# Reading an antibody interface on the EspC helices, one replacement at a time

The target is EspC, an excreted virulence factor from Nocardia; the binder is an antibody Fv with a heavy chain (HC) and a light chain (LC).

EspC sequence: MADNLEVDPEKLRDSARLTEEAANRMKAVVGTLRATLASLESDSANQPWGNDKQGKKFADGDKGYKKARTNLLDGGDGATKALFDFADGQRDAATLLRNQEWSNTDTFGRRNA

Starting Fv, HC then LC: VH: EVQLQQSGAELVKPGASVKLSCTASGFTLTDYYMHWVKQRPEQGLEWIGRINSLNGYTRYDPKFQGKATITADTSSNSAYLQVSSLTSEDTAVYYCARQGIFILRNNYWGQGTSVTVSS VL: DIQMTQTTSSLSASLGDRVTISCRASQDISNYLNWYQQKPDGTVKLLIYYTDRLASGVPSRFSGSGSGTDYSLTISNLEQEDVATYFCQQDYRTTWTFGGGTKLEIK

Predicted complex (target, then binder):
């Protein structure tokens, strides 16, 4: 409970903009990683881990590279989405705070009541 | 094994409210958004809203703002949907679904709960 | 508000066919596009997430593609168990929106 509200809704909207910019940068980085790995791994005859038994164990095992790669990309794209969701939450909060300030101003005509 | 078990079918009168439950097993709610989706007979899927099960924050589709209330209880590992002021338009199957907050691929749906509003 | 459009509401095909279902978003959704299968009994399962990633336990004859505003689901070598309604769904931002669905039948 606060008798004086100290959050500036407009600065919160500015923070949402910055959060969204960060999300877009992360999306670009994860996208570049995905494209680079796809390019390097596309030649089945010359895969970076080779085609012998040791290479297949590295790539295909339960704790192997392919599962780690998938988890990393799912995590990166998931984190990107979480940042977008956070930015949306910041904007929603700013809207609610502005609406509350308008209502409070109407209710309390005098300051320091 | 991941499972979302929804409460049983409801037959309710117009003007009443109904509260549907969705209980998770095989995972804890706190890593997930919990969503609710409505499907009227022979219709498509309509998103109602979601809750962040860790902090309780909700988001609703504007059509359901004031009509639906989504809650979660981490101690019972359950999410809930309350629909108020029921009309025949609320006759539908209601699904719960989880969504991973930080990692894609984790969407899983409950079996649905049929609600029939009848006078 | 992001609107999802599946222009084909029903599709009839033969066993063994290859079918493609289209989905269009009203704005760029950056590949945050999922495909769901709803069986006649009402059961809903995730098939494809993030445009082209196969969900656990889903046969490889399902595949997804697209970018920006235009996305598609392809089912190769159609089987009787594929009789279902298929929905696209965006989860780009906080909200979910669904396409109208495409009902697939075997003739």
């Amino acid at each position: 409970m606060a008798d004086n509200l100290e959050v500036d809704p407009e600065k919160l909207r500015d923070s949402a903009r910055l959060t969204e910019e960060a999300a877009n940068r992360m999306k670009a980085v994860v996208g570049t990683l995905r494209a680079t790995l796809a390019s390097l791994e596309s030649d089945s005859a010359n895969q970076p881990w080779g085609n012998d038994k040791q290479g297949k164990k590295f790539a295909d095992g339960d704790k192997g590279y392919k599962k780690a790669r998938t988890n990393l990309l799912d995590g990166g794209d998931g984190a990107t989405k979480a940042l977008f969701d956070f930015a949306d939450g910041q904007r929603d909060a700013a809207t609610l705070l502005r609406n509350q300030e308008w209502s409070n101003t109407d209710t309390f005509g005098r300051r320091n009541a | 094994e991941v499972q979302l078990q929804q409460s049983g079918a409801e037959l309710v009168k117009p003007g009443a409210s109904v509260k549907l439950s969705c209980t998770a097993s095989g995972f804890t709610l706190t890593d997930y958004y919990m969503h609710w989706v409505k499907q009227r007979p022979e219709q498509g899927l309509e998103w109602i809203g979601r809750i962040n099960s860790l902090n309780g924050y909700t988001r609703y589709d504007p059509k359901f703002q004031g009509k639906a209330t989504i809650t979660a209880d981490t101690s019972s590992n359950s999410a809930y949907l309350q629909v108020s002021s029921l009309t025949s338009e609320d006759t539908a199957v209601y699904y719960c679904a989880r969504q991973g907050i930080f990692i894609l691929r984790n969407n899983y749906w409950g079996q649905g709960t049929s609600v029939t509003v009848s006078s | 508000d992001i609107q999802m459009t599946q222009t084909t509401s029903s599709l009839s095909a033969s066993l063994g066919d290859r079918v493609t279902i289209s989905c269009r978003a009203s704005q760029d959704i950056s590949n945050y596009l999922n495909w769901y299968q709803q069986k006649p009994d009402g059961t809903v399962k995730l098939l494809i997430y993030y445009t082209d990633r196969l969900a656990s336990g889903v046969p490889s004859r399902f595949s997804g593609s697209g970018s920006g505003t235009d996305y598609s689901l392809t089912i190769s070598n159609l089987e009787q168990e594929d009789v279902a309604t298929y929905f696209c769904q965006q989860d780009y931002r906080t909200t979910w929106t669904f396409g109208g669905g495409t009902k697939l039948e075997i003739k």

Antibody residues are numbered sequentially along each chain, and every antibody residue below carries its chain label. Every structure and every binding effect described here was computed, not measured.

The site lies on helical parts of EspC. Its acidic residues include E20, D74, D77, D85, D88 and D92; basic K27, R34 and K81 sit among them, with small or greasy surface at G78, A79, A82 and F84. In the starting model, HC R50 and HC R59 in CDR-H2 formed salt bridges with target D85 and D92. HC F102 and HC L104 in CDR-H3 supplied nonpolar contact, while the light chain spanned both acidic and basic residues. Each mutant below was built on the template, meaning the best design so far.

## HC Y57R + HC I103D + LC S30D + LC W96Y

Predicted affinity for the target improved with HC Y57R + HC I103D + LC S30D + LC W96Y, and this mutant became the template. LC S30, in CDR-L1, had hydrogen-bonded to target K27; LC D30 formed a salt bridge with it instead. Opposite charge probably suited that lysine, though four replacements came together and none can be credited alone. HC R57 only touched G89 lightly, HC D103 brushed G78, and LC Y96 made slight contact with K81.

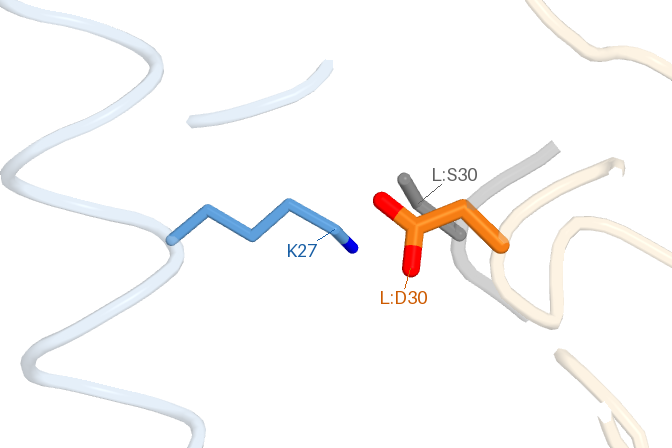
LC S30D beside target K27, with the old side chain in gray, the new one in orange and the target residue in blue. Here and below, any dashes link polar atoms that lie close in one sampled model; some don't hold up in repeat predictions, and the text doesn't count them.

## HC R59K + LC Y32D

Versus the template, HC R59K + LC Y32D was predicted to bind better, and it was carried forward. In CDR-L1, LC Y32 had rested on target K81; LC D32 formed salt bridges with both K27 and K81. An acid between two lysines is a plausible source of the gain. In CDR-H2, HC K59 kept its positive charge but paired with D88 rather than D92. HC R57, itself unchanged, now reached D92 and lay against G89. The two replacements were not separated.

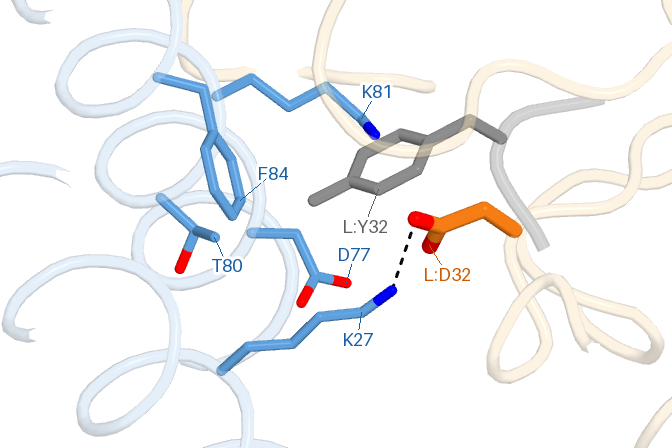
LC Y32D, shown with target residues K27, D77, T80, K81 and F84.

## HC R57N + LC Y92V

The modelled complex bearing HC R57N + LC Y92V was likely no different in strength from the template's, so the template stayed. HC R57 had formed salt bridges with target D85 and D92, a side-chain hydrogen bond to the D85 backbone, and contact with G89. HC N57 lost the charge but hydrogen-bonded to both the side chain and backbone of D85. HC N52 and HC N55 also gained hydrogen bonds to D85, which may have offset the lost charge. LC Y92, in CDR-L3, had touched K27 only lightly, and LC V92 made no steady contact.

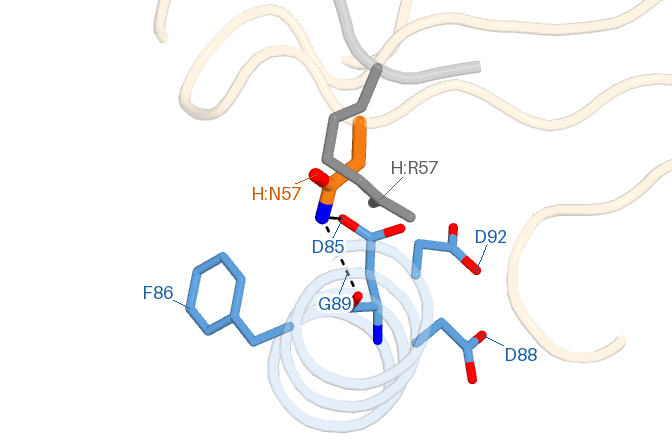
HC R57N, shown with target residues D85, F86, D88, G89 and D92.

## HC F102S + LC D30E + LC Y50R

It seems that HC F102S + LC D30E + LC Y50R, placed in the template, was inconsequential for predicted binding; the template was kept. HC F102 had lain against target A79, whereas the smaller HC S102 only skimmed D74, G75 and G78. LC E30 preserved the acid and its salt bridge with K27. In CDR-L2, LC Y50 had rested on R34; LC R50 gained a salt bridge with D77 but brought like charge near R34. Those opposing effects may have balanced, though the combined test cannot show it.

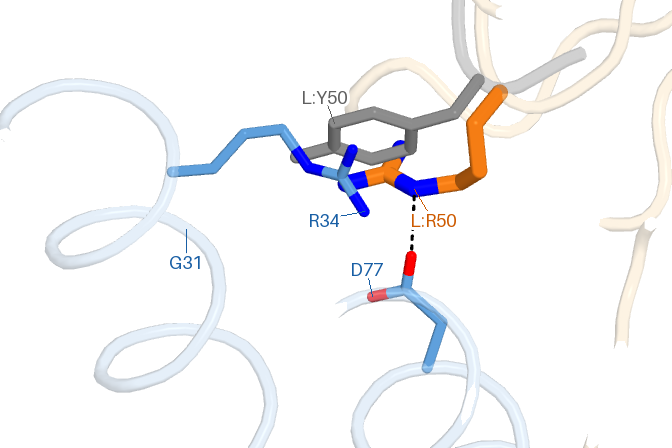
LC Y50R, shown with target residues G31, R34 and D77.

## HC R57K + HC R105I

On the matter of HC R57K + HC R105I, predicted binding suffered badly, and the template was retained. The model gave no trustworthy placement for this mutant, so its new contacts cannot be read. In the template, HC R57 bridged target D85 and D92, while HC R105, in CDR-H3, paired with D74 and hydrogen-bonded to N71. HC K57 kept the positive charge and HC I105 removed one, but the contacts do not reveal which replacement did the damage.

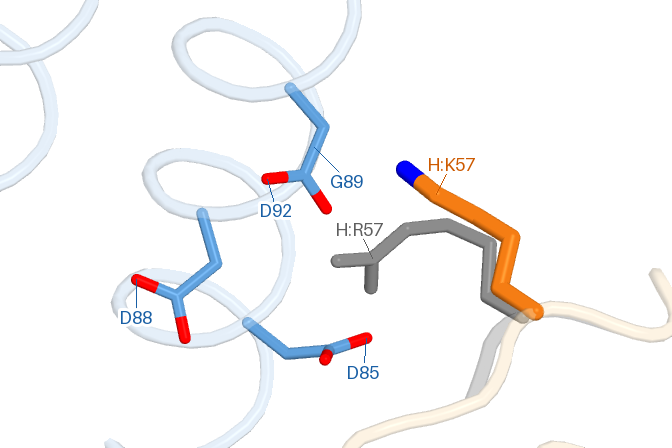
HC R57K laid onto the earlier design's pose, with target residues D85, D88, G89 and D92.

## HC Y33L + HC L104S + LC I29L

Affinity for the target was predicted to hold steady with HC Y33L + HC L104S + LC I29L, and the template did not change. HC Y33, in CDR-H1, had only grazed target A82 and D85, and HC L33 made no steady contact. LC I29 likewise lost just a light touch on K27 on becoming leucine. HC L104 had rested on D77; HC S104 merely brushed K81. The first two positions had little contact to lose, which may partly explain the small effect.

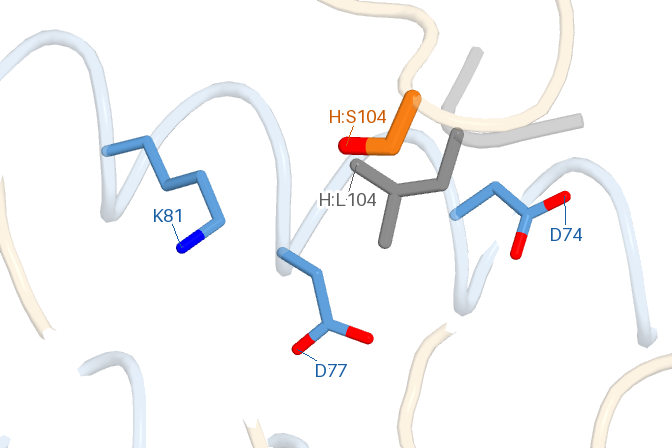
HC L104S, shown with target residues D74, D77 and K81.

## HC R50I + HC R57Y + LC D32L + LC D91H

Versus the template, HC R50I + HC R57Y + LC D32L + LC D91H was predicted to bind far worse, so the template stood. Again no reliable arrangement emerged. The template's HC R50 and HC R57 both formed salt bridges with target D85, HC R57 also reached D92, LC D32 paired with K27 and K81, and LC D91 paired with K81. Replacing all four removed several charges that matched the target, a likely contributor to the large loss, but no single position can be blamed.

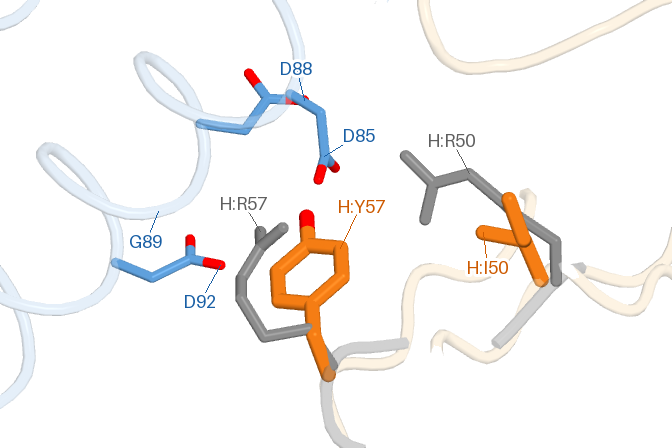
HC R57Y and HC R50I laid onto the earlier design's pose, with target residues D85, D88, G89 and D92.

## HC Y33H + HC F102A + LC Y50K + LC R93F

The modelled complex bearing HC Y33H + HC F102A + LC Y50K + LC R93F was likely much looser than the template's, which remained in place. No dependable pose was available to show what replaced the old contacts. HC F102 had rested on target A79, LC Y50 on R34, and LC R93, in CDR-L3, on F84; HC Y33 made only light contact. Serine at HC 102 and arginine at LC 50 had been tolerated together earlier, so the cause of this collapse stays unresolved.

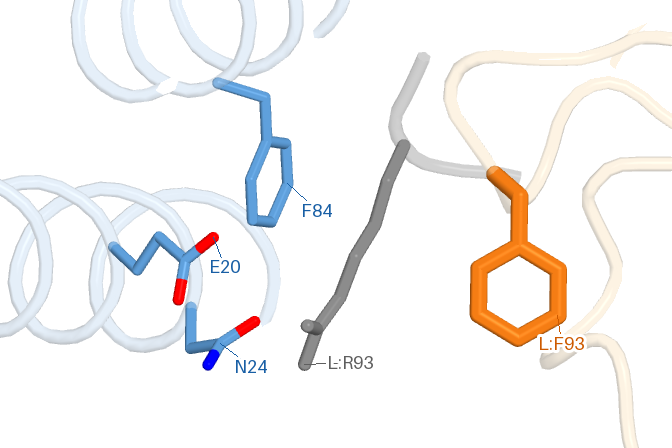
LC R93F laid onto the earlier design's pose, with target residues E20, N24 and F84.

## HC R105T + LC R53Q + LC Y92Q + LC R93Y

It seems that HC R105T + LC R53Q + LC Y92Q + LC R93Y, placed in the template, was unfavorable to predicted binding, and it was not carried forward. The binder shifted on the target. LC Y93 rested on E20, E21 and N24 and hydrogen-bonded to E21, while LC Q92 hydrogen-bonded to N24 and LC Q53 settled against A35. Yet HC T105 lost the contacts with D74 and N71, and the shift broke the salt bridges from HC R57 to D92 and from HC K59 to D88. The new polar contacts probably did not repay those losses.

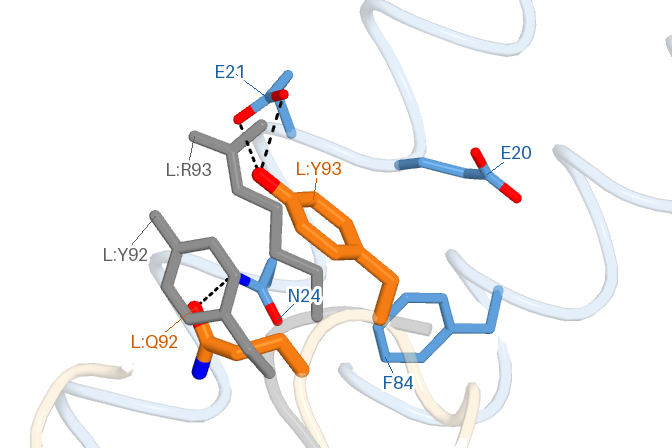
LC R93Y and LC Y92Q, with the old binder laid onto the new pose and target residues E20, E21, N24 and F84 shown.

## HC N52L + LC I29S + LC D30G + LC R53S

On the matter of HC N52L + LC I29S + LC D30G + LC R53S, predicted binding suffered severely; the template was unchanged. The mutant had no pose firm enough to interpret. LC D30 had formed a salt bridge with target K27, and LC G30 has no side chain to replace it, a plausible part of the loss. HC N52 and LC I29 had made only slight contacts, while LC R53 sat near like-charged R34 and R69. The group was not dissected.

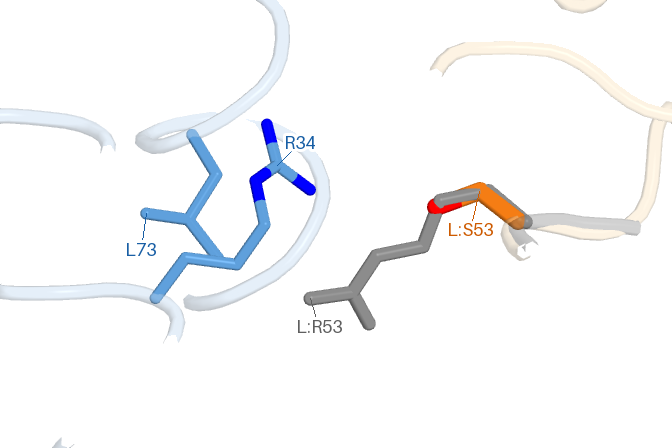
LC R53S laid onto the earlier design's pose, with target residues R34 and L73.

## HC N107I + LC I29T + LC Y49I

Predicted affinity for the target improved with HC N107I + LC I29T + LC Y49I, which became the new template. The contacts do not explain why. LC Y49, a framework residue, had hydrogen-bonded to target D74 and rested on it; LC I49 made no steady contact. HC 107 touched nothing before or after, and LC T29 lost only a light touch on K27. Elsewhere, the LC R93 backbone gained a hydrogen bond to K81, while HC R105 lost its bond to N71.

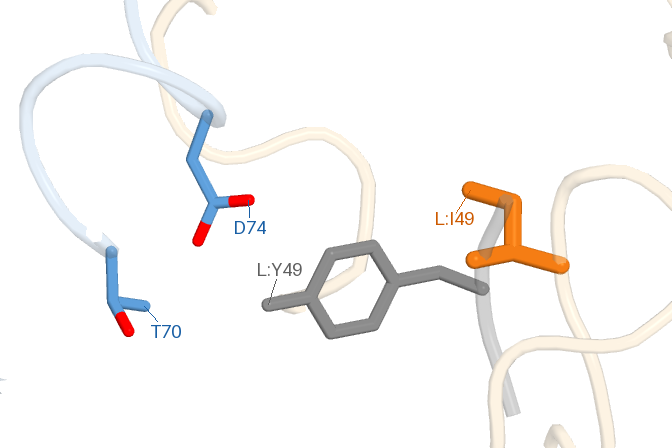
LC Y49I, shown with target residues T70 and D74.

## HC K59S + HC R105H + LC T94I

Versus the template, HC K59S + HC R105H + LC T94I was predicted to bind far worse, and it was set aside. HC K59 had formed a salt bridge with target D88; HC S59 made no steady contact. LC T94, in CDR-L3, had hydrogen-bonded to D88 as well as resting on F84, D85 and D88; LC I94 kept the contact but not the hydrogen bond. HC H105 only skimmed D74, and the pose shifted. Losing two polar links to D88 may have contributed.

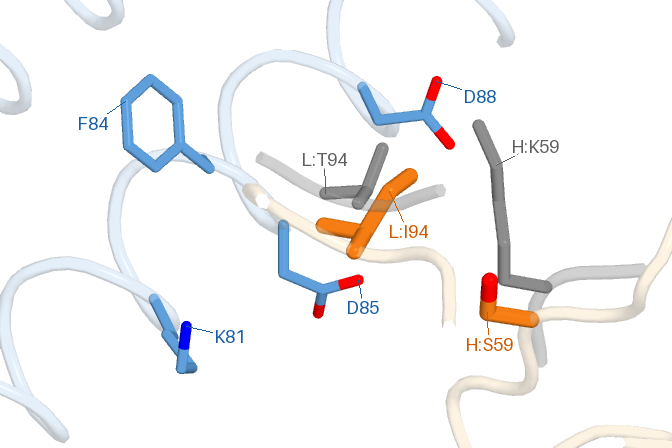
LC T94I and HC K59S, shown with target residues K81, F84, D85 and D88.

## HC L29Y + HC R105Q

The modelled complex bearing HC L29Y + HC R105Q was likely tighter than the template's, so it took over as template. HC R105 had formed a salt bridge with target D74, but HC Q105 only grazed that residue. HC 29, in CDR-H1, made no steady target contact as either leucine or tyrosine. The visible change was therefore a lost contact, and the gain remains unexplained.

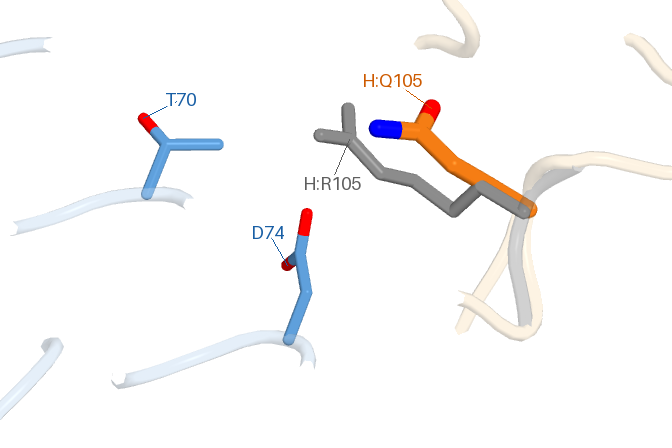
HC R105Q, shown with target residues T70 and D74.

## HC R57W + HC L104I + LC D32S + LC R53F

It seems that HC R57W + HC L104I + LC D32S + LC R53F, placed in the template, was strongly unfavorable to predicted binding; the template was kept. HC W57 rested on target F86 and G89 but could not form the salt bridges HC R57 made with D85 and D92. LC S32 exchanged a salt bridge with K27 for a hydrogen bond, and LC F53 lost one with D77 while lying against R34 and L73. HC I104 kept contact only with D77. Lost charge pairing is a reasonable partial explanation.

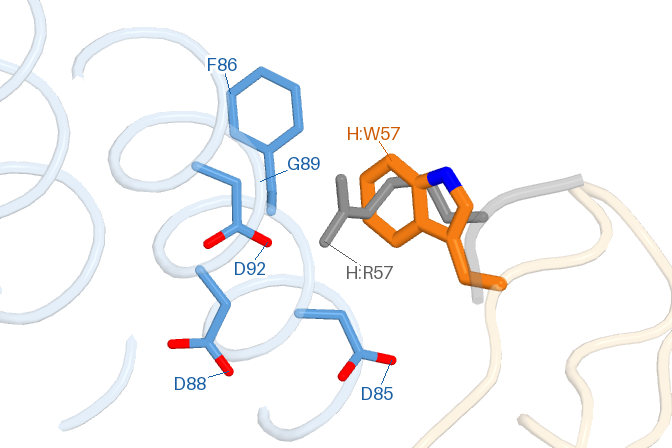
HC R57W, shown with target residues D85, F86, D88, G89 and D92.

## HC Y33S + HC N52S + HC I101V + HC L104V

On the matter of HC Y33S + HC N52S + HC I101V + HC L104V, predicted binding suffered, and the template held. HC L104 had rested on target D77, G78 and K81; the smaller HC V104 touched D74, D77 and G78 only lightly. HC S33 and HC S52 lost slight contacts, and HC V101 brushed G78 much as isoleucine had. Reduced nonpolar contact may have outweighed new links from LC D32 to K81 and LC R53 to D74.

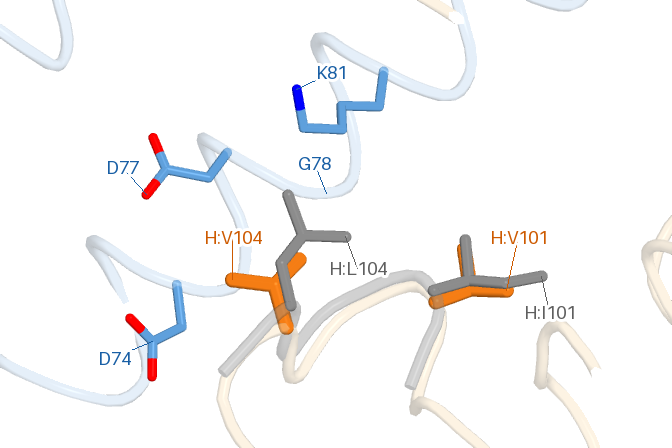
HC L104V and HC I101V, shown with target residues D74, D77, G78 and K81.

## The final design

The best design overall was the mutant that introduced HC L29Y + HC R105Q, together with every replacement carried forward before it. It was predicted to bind far better than the start, with moderate confidence in its modelled interface.

Final Fv, HC then LC: VH: EVQLQQSGAELVKPGASVKLSCTASGFTYTDYYMHWVKQRPEQGLEWIGRINSLNGRTKYDPKFQGKATITADTSSNSAYLQVSSLTSEDTAVYYCARQGIFDLQNIYWGQGTSVTVSS VL: DIQMTQTTSSLSASLGDRVTISCRASQDTDNDLNWYQQKPDGTVKLLIIYTDRLASGVPSRFSGSGSGTDYSLTISNLEQEDVATYFCQQDYRTTYTFGGGTKLEIK

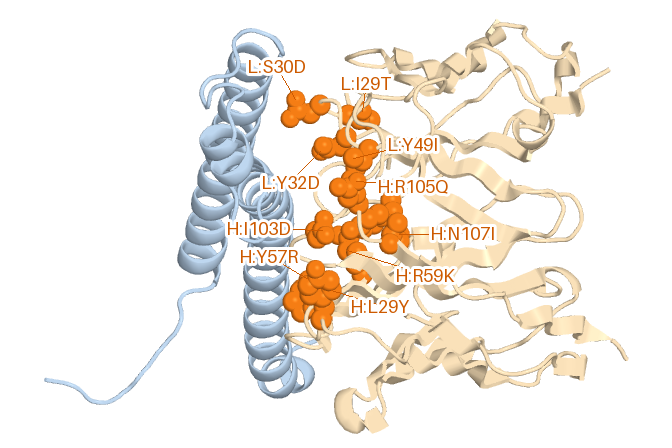
The whole final complex, with the target in pale blue, the binder in pale orange and the side chains that differ from the start as orange spheres.

## What this target wants from a binder

The predictions favor matching the target's charges patch by patch. Toward D85, D88 and D92, CDR-H2 carries positive side chains at HC 50, 57 and 59. The support is uneven: asparagine at HC 57 was tolerated, whereas lysine, tyrosine and tryptophan there appeared only in much weaker combinations. Losing HC R50 or HC K59 also coincided with large predicted losses, always alongside other changes.

Toward K27 and K81, the predictions favor acids in CDR-L1. Aspartate at LC 30 and LC 32 arrived in improved designs, and glutamate at LC 30 was tolerated. Glycine at LC 30, and leucine or serine at LC 32, occurred only in far weaker groups. LC D91 also pairs with K81, though its one replacement was never isolated.

In CDR-L3, LC R93 links to E20 and K81 and rests on F84, while LC T94 combines nonpolar contact with a hydrogen bond to D88. Keeping both is the cautious choice. So is keeping LC R53, which pairs with D77 despite nearby R34; every group that replaced it weakened.

The nonpolar contacts are less clear-cut. Leucine at HC 104 reaches D77, G78 and K81, yet serine was tolerated in one background while isoleucine and valine sat in weaker groups. HC F102 likewise tolerated serine in one combination. Nor is every contact worth protecting: the designs that gave up the D74 contacts of LC Y49 and HC R105 were predicted to improve, although threonine, isoleucine and histidine at HC 105 all appeared in weaker mutants.

What to avoid, then, is stripping several matched charges at once, or trading them for greasy or aromatic surface. Because nearly every replacement was tested in company, these are preferences to test singly, not settled rules.